Nanobody variants against a VapC family toxin

The target is a VapC family toxin of a type II toxin-antitoxin system from Bacteroidota.

Target sequence: MGQRFLMDSNVLIDFVAQTIPEKGFLYVQNIIDNEFLIPTVVKIEVLGFNGNFPELMSKMREFVSLATLLPLEDLVVDETINLRRNSKRIKLGDAIIAATALVHQLVLITRNTQDFKNIPGLSFINAHEL

Starting nanobody, numbered sequentially along the chain: DVQLVESGGGLVQAGGSLRLSCAASGFTFSYSNMYWGRQAPGKGREWVSFIFSVLDLKAYASSVKGRFTISRDNAKNTLYLQMNNLKPEDTALYYCAKATGLELGAYSSWGQGTQVTVSS

The two are predicted to dock like this:
Amino acid sequence: MGQRFLMDSNVLIDFVAQTIPEKGFLYVQNIIDNEFLIPTVVKIEVLGFNGNFPELMSKMREFVSLATLLPLEDLVVDETINLRRNSKRIKLGDAIIAATALVHQLVLITRNTQDFKNIPGLSFINAHEL
Amino acid sequence: DVQLVESGGGLVQAGGSLRLSCAASGFTFSYSNMYWGRQAPGKGREWVSFIFSVLDLKAYASSVKGRFTISRDNAKNTLYLQMNNLKPEDTALYYCAKATGLELGAYSSWGQGTQVTVSS
Repeated sequence: MGQRFLMDSNVLIDFVAQTIPEKGFLYVQNIIDNEFLIPTVVKIEVLGFNGNFPELMSKMREFVSLATLLPLEDLVVDETINLRRNSKRIKLGDAIIAATALVHQLVLITRNTQDFKNIPGLSFINAHEL
Repeated sequence: DVQLVESGGGLVQAGGSLRLSCAASGFTFSYSNMYWGRQAPGKGREWVSFIFSVLDLKAYASSVKGRFTISRDNAKNTLYLQMNNLKPEDTALYYCAKATGLELGAYSSWGQGTQVTVSS
């Protein structure tokens, strides 16, 4: 049975910046080459920064446009609400990411595993540590 | 450990050309984003050019755009800066660095630098 994956913002940023160690970089590259899935909030986070290079933002937008965007639909909204009620410390963005992964049965690729470790049923991989 | 050794600097007349090299070791060069920077006497460091491989992006400071070209040879673990139509204001210590993020100034250790001096 093939696993399907969901990308967190920090992994995309580090992939583009080439700051993921080689094994993890190739792992992420293979995922992106086969099925590149991101939730809406990740697109917002990745493209919402203001850098010093207009050309970088243009290239980042082009790169993100290759992704299949998983929207904040009712099922994801409901699961986000559930996660927020069960954890007072989870940030809204992280709750949306986790909810998207749970609803679509995806393995979350993220560097910040501490943010997700207490979410029942969520599978995640830290590509930086492969 | 990141190790960077710059070469190819020297004294050149205005309007002339030089090609700088940066030999890299201690990291996977082909999976790294790279910078050229420079520091003129009595001035702060300024970025000159960068090359990002995943985004297929080469960028240049406005003061050198159209005159300088960044390139790399992954088989030789070497970064290059071709400098054409050199001007006295290009006189500086030139150095390369490995990027550690997407923002200017986010880079690791530096090479020792190679001096470029442009006479009128």

All structures and binding effects here come from computation rather than measurement.

What happens with S53->T and L55->I in the binder's CDR2, where S53 grazes target Q18 and L55 rests against target V16, K59, M60 and F63? The pair is predicted to boost binding, and this variant becomes the parent, the design on which further substitutions are made. T53 hydrogen-bonds to Q18, while I55 cedes M60 to binder L102. The new bond may outweigh a lost salt bridge between binder K65 and target E55, but neither substitution can be credited alone.

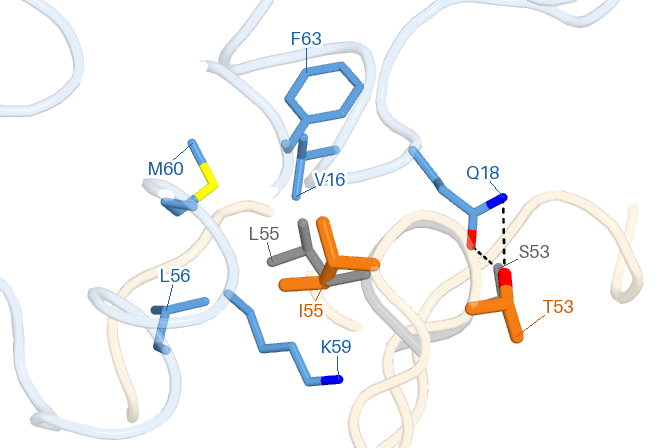
S53->T and L55->I near target V16, Q18, K59, M60 and F63, with old side chains gray, new ones orange and target residues blue. Throughout, dashed lines are the polar contacts of just the one model drawn; the discussion ignores those that don't recur across predictions.

How do T28->Y in CDR1 and D56->Y in CDR2 fare, replacing residues that only skim target E22 and K59, respectively? This variant is expected to be a weaker binder, so the parent stays. Y28 lies against E22 and the binder's K65 salt bridge returns, while Y56 remains peripheral. These contacts do not explain the decline, though losing a negative charge near K59 might contribute.

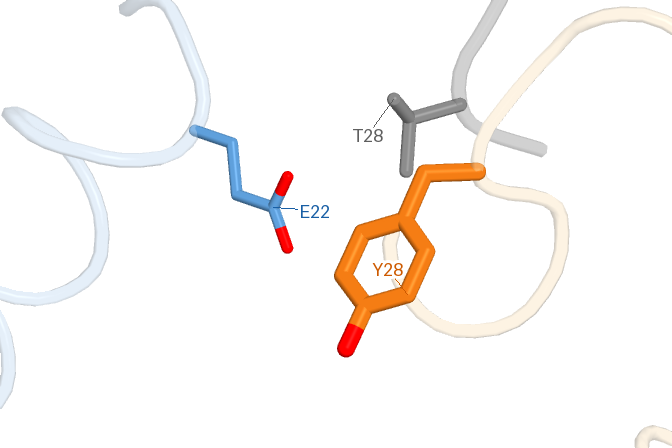
T28->Y beside target E22.

What does V54->W do in CDR2, where valine meets target F15, V16, Q18 and F25? It is predicted to be harmless but no improvement, and V54 is kept. Tryptophan trades target V16 for F63 and makes a backbone hydrogen bond to Q18, while binder F52, K65 and L102 gain contacts. The site apparently has room for a larger hydrophobic group without rewarding it.

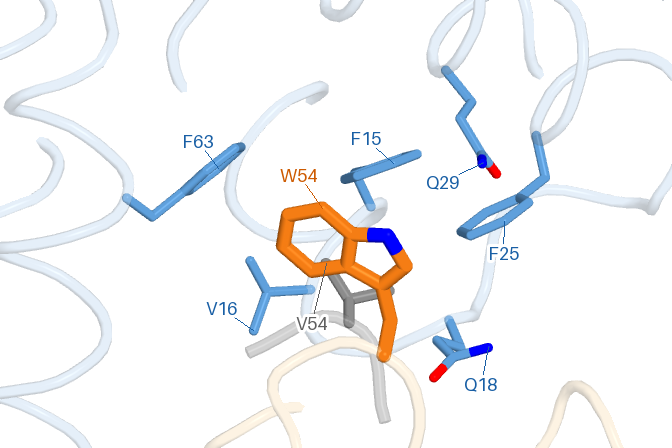
V54->W among target F15, V16, Q18, F25 and F63.

Binder F50 in CDR2 leans on target F53, and L102 in CDR3 sits against target I13, V16, A17 and M60. What follows from F50->A with L102->F? The pair is predicted to diminish binding and is dropped. A50 makes no lasting contact, F102 exchanges I13 and M60 for target L56, and binder F52 loses its hold on L56. The rigid ring may fit this patch less well than leucine, although the alanine could also be responsible.

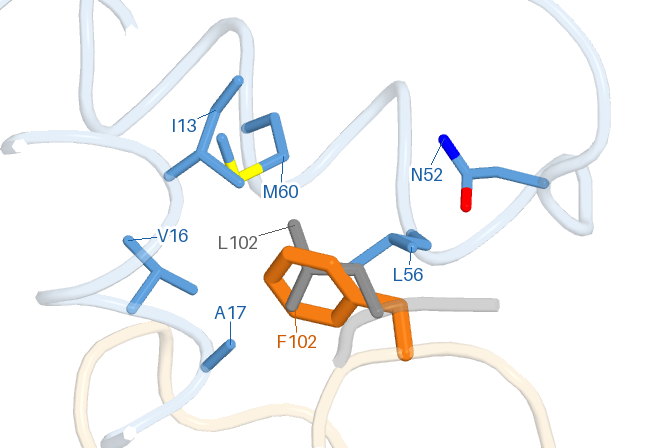
L102->F with target I13, V16, A17, L56 and M60.

What comes of T100->S, at a CDR3 residue that just brushes target T19? It is predicted to be harmful, so threonine stays. Serine brushes T19 too, leaving the contacts no guide to the result. Threonine's methyl group may help shape the loop.

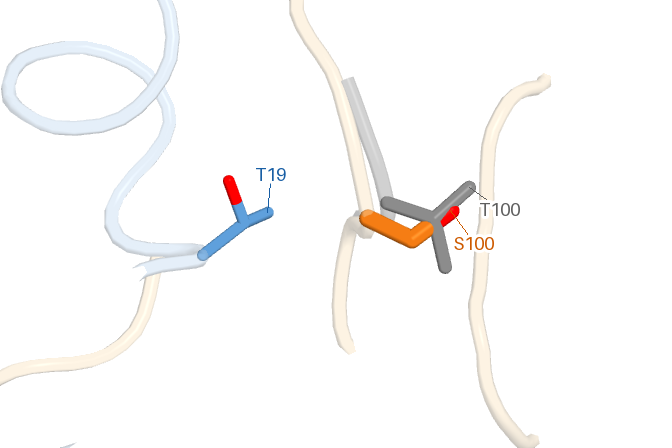
T100->S beside target T19.

In CDR1, binder N33 hydrogen-bonds to the backbone of target V16 and A17 and touches Q18. What if N33->Y joins L102->Y, which replaces the leucine on the same target helix? The variant is expected to be a much weaker binder and is set aside. No reliable bound arrangement emerges. Tyrosine probably cannot reproduce the small amide's backbone bonds, and either ring could crowd the helix.

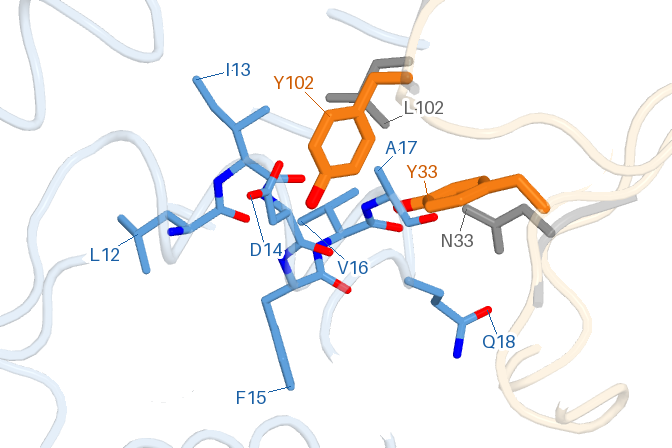
N33->Y and L102->Y laid onto the parent's pose, near target I13, V16, A17 and Q18.

How about N33->D at that backbone-bonding position, together with L57->R in CDR2, where leucine lies along target E55, L56 and K59? These are predicted to diminish binding sharply and are not kept. The modelled complex is too uncertain to read contacts from. Aspartate lacks asparagine's hydrogen-bond donor, and arginine brings positive charge near K59, so either could be at fault.

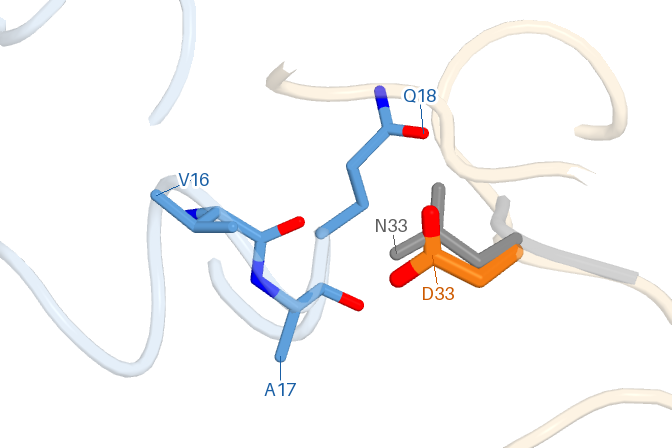
N33->D laid onto the parent's pose, with target V16, A17 and Q18.

Binder Y31 in CDR1 covers target E22, F25 and L26. What is the effect of Y31->D plus L57->I, which reshapes the side chain against target E55, L56 and K59? The combination is predicted to be very harmful, and the parent stands. The binder cannot be placed with confidence. Aspartate removes a ring and may repel E22, while isoleucine's earlier branching could disturb the packing.

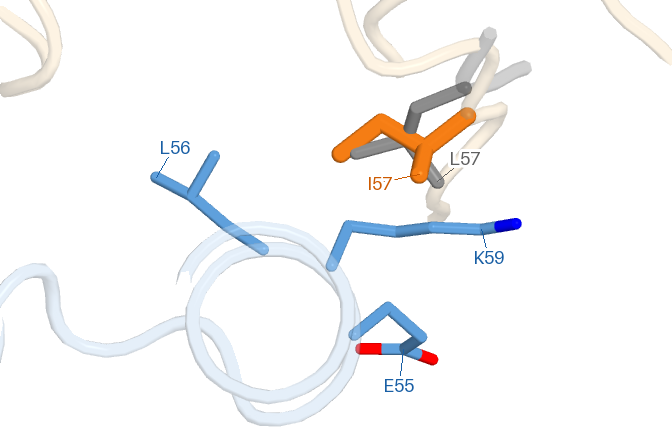
L57->I alongside target E55, L56 and K59.

What if S32->N, at a CDR1 residue in faint contact with target Q18, accompanies L57->K, replacing the leucine beside target L56 and K59? A far weaker binder is expected, and neither substitution is retained. Again there is no dependable pose. Leucine may suit position 57 in both shape and lack of charge, but each replacement comes with a second substitution that could explain the loss.

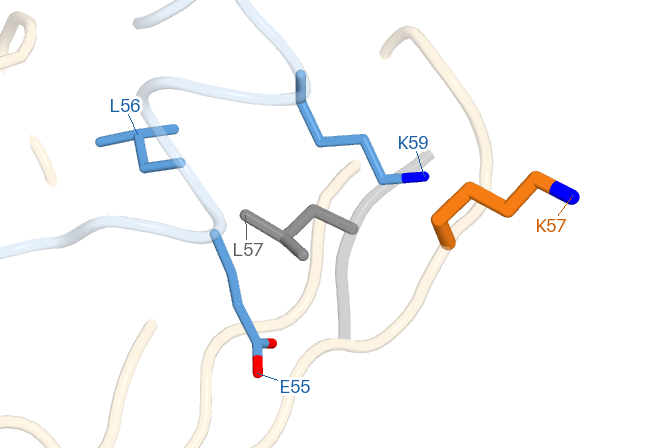
L57->K alongside target E55, L56 and K59.

Binder I55 touches target V16, K59 and F63, while E103 in CDR3 scarcely reaches target N52. Where do I55->L and E103->D lead? They are predicted to diminish binding greatly, leaving the parent in place. No trustworthy complex is available to show why. Since the starting design accommodates L55, suspicion leans toward the shorter acid at 103, though it is not tested alone.

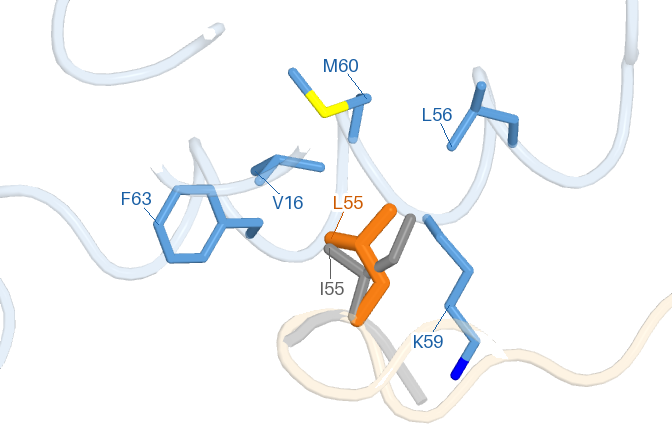
I55->L among target V16, L56, K59, M60 and F63.

What does Y31->F do, taking the hydroxyl off the binder ring that meets target E22, F25 and L26? It is predicted to leave binding about the same, so the parent keeps tyrosine. Phenylalanine touches the same residues, and the binder's K65 salt bridge reappears. The hydroxyl seems to contribute little.

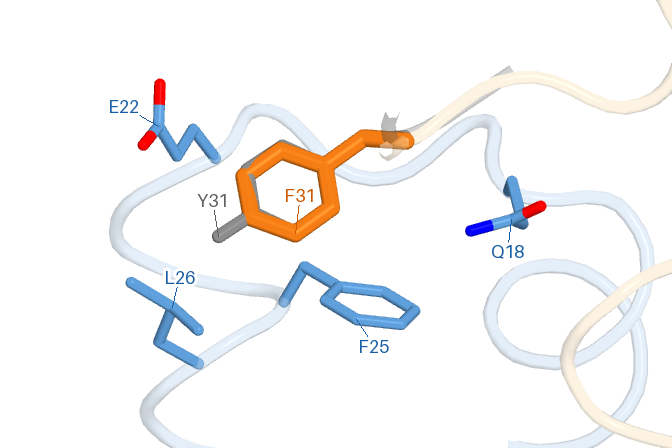
Y31->F with target Q18, E22, F25 and L26.

How does the binder respond to L102->N, at the leucine nestled against target I13, V16, A17 and M60? This substitution is predicted to be severely harmful and is discarded. The binder's position on the target becomes uncertain. Asparagine is close to leucine in size but polar, which suggests that this patch depends on hydrophobic contact.

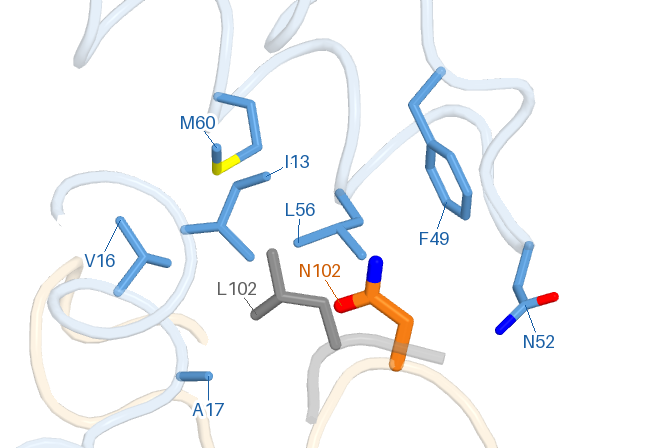
L102->N laid onto the parent's pose, near target I13, V16, A17 and M60.

And T100->A, at the binder threonine on the fringe of target T19? It is predicted to be harmless, without a gain, and is not adopted. Alanine keeps the same marginal contact. Given the serine result, the hydroxyl looks dispensable, and the loop may prefer some nonpolar character here.

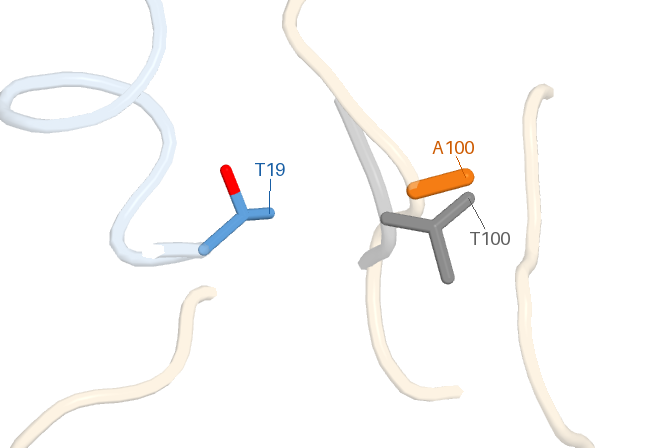
T100->A beside target T19.

What happens when F50->E puts an acid in place of the binder ring resting on target F53? It is predicted to be helpful, and the variant becomes the parent. E50 has no persistent contact with the target, so the interface contacts do not explain the gain. The ring is evidently not required, which hints that L102->F contributes to the decline seen alongside F50->A.

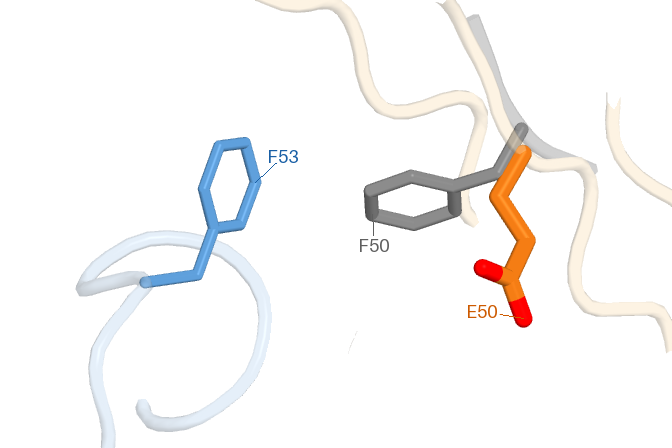
F50->E near target F53.

What does Y31->H do to this parent, whose tyrosine lies over target E22, F25 and L26? The variant is expected to be a stronger binder and is carried forward. H31 hydrogen-bonds to E22 and stays against F25, while its L26 contact and the contact of binder V54 with target Q18 disappear. Histidine probably suits this mixed surface by offering a donor to the acid and a ring to the aromatic neighbor.

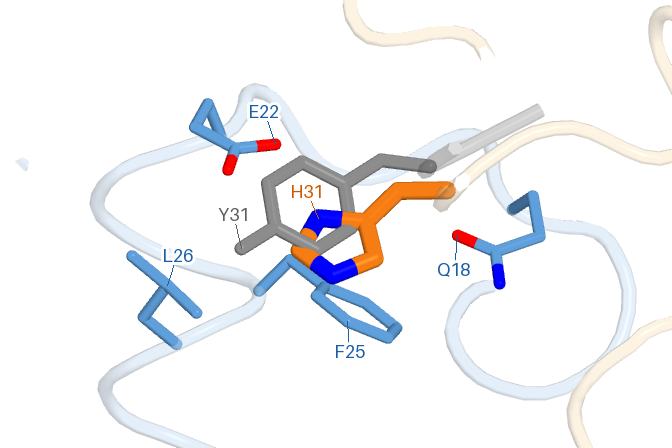
Y31->H with target Q18, E22, F25 and L26.

The best design overall carries Y31->H, F50->E, S53->T and L55->I. It is expected to be a much stronger binder than the start, and its interface is modelled with confidence.

Final sequence: DVQLVESGGGLVQAGGSLRLSCAASGFTFSHSNMYWGRQAPGKGREWVSEIFTVIDLKAYASSVKGRFTISRDNAKNTLYLQMNNLKPEDTALYYCAKATGLELGAYSSWGQGTQVTVSS

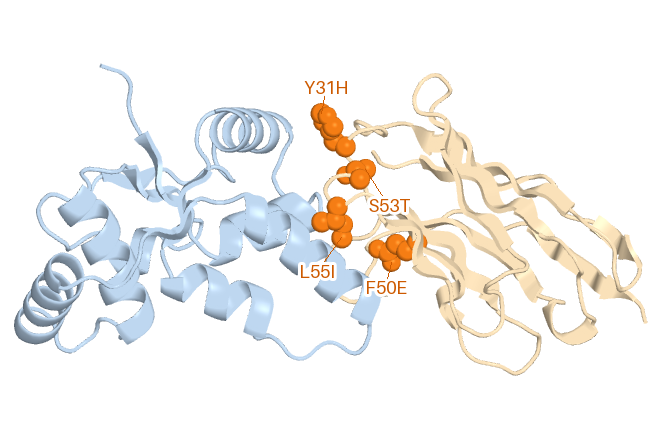
The whole final complex, with the target pale blue, the binder pale orange and side chains that differ from the start as orange spheres.

What, then, does this target want from a binder? The predictions favor hydrophobic side chains against its helices, most clearly leucine at binder position 102, facing target I13, V16, A17 and M60. Binder F52, V54, I55 and L57 extend that surface, while W47, A59 and L104 surround target F53. They also favor well-placed hydrogen bonds: binder H31 to target E22, N33 to the target backbone at V16, and T53 to target Q18. At binder position 50, glutamate is preferred to phenylalanine for reasons that remain unclear.

The predictions argue against a polar amide at binder position 102 and serine at 100. Paired substitutions suggest, less firmly, avoiding aromatic rings at 102, an acid at 31, and replacements for N33, L57 or E103. Extra contacts alone are a poor guide, since neither a larger residue at 54 nor the return of the binder's K65 salt bridge is enough to improve predicted binding.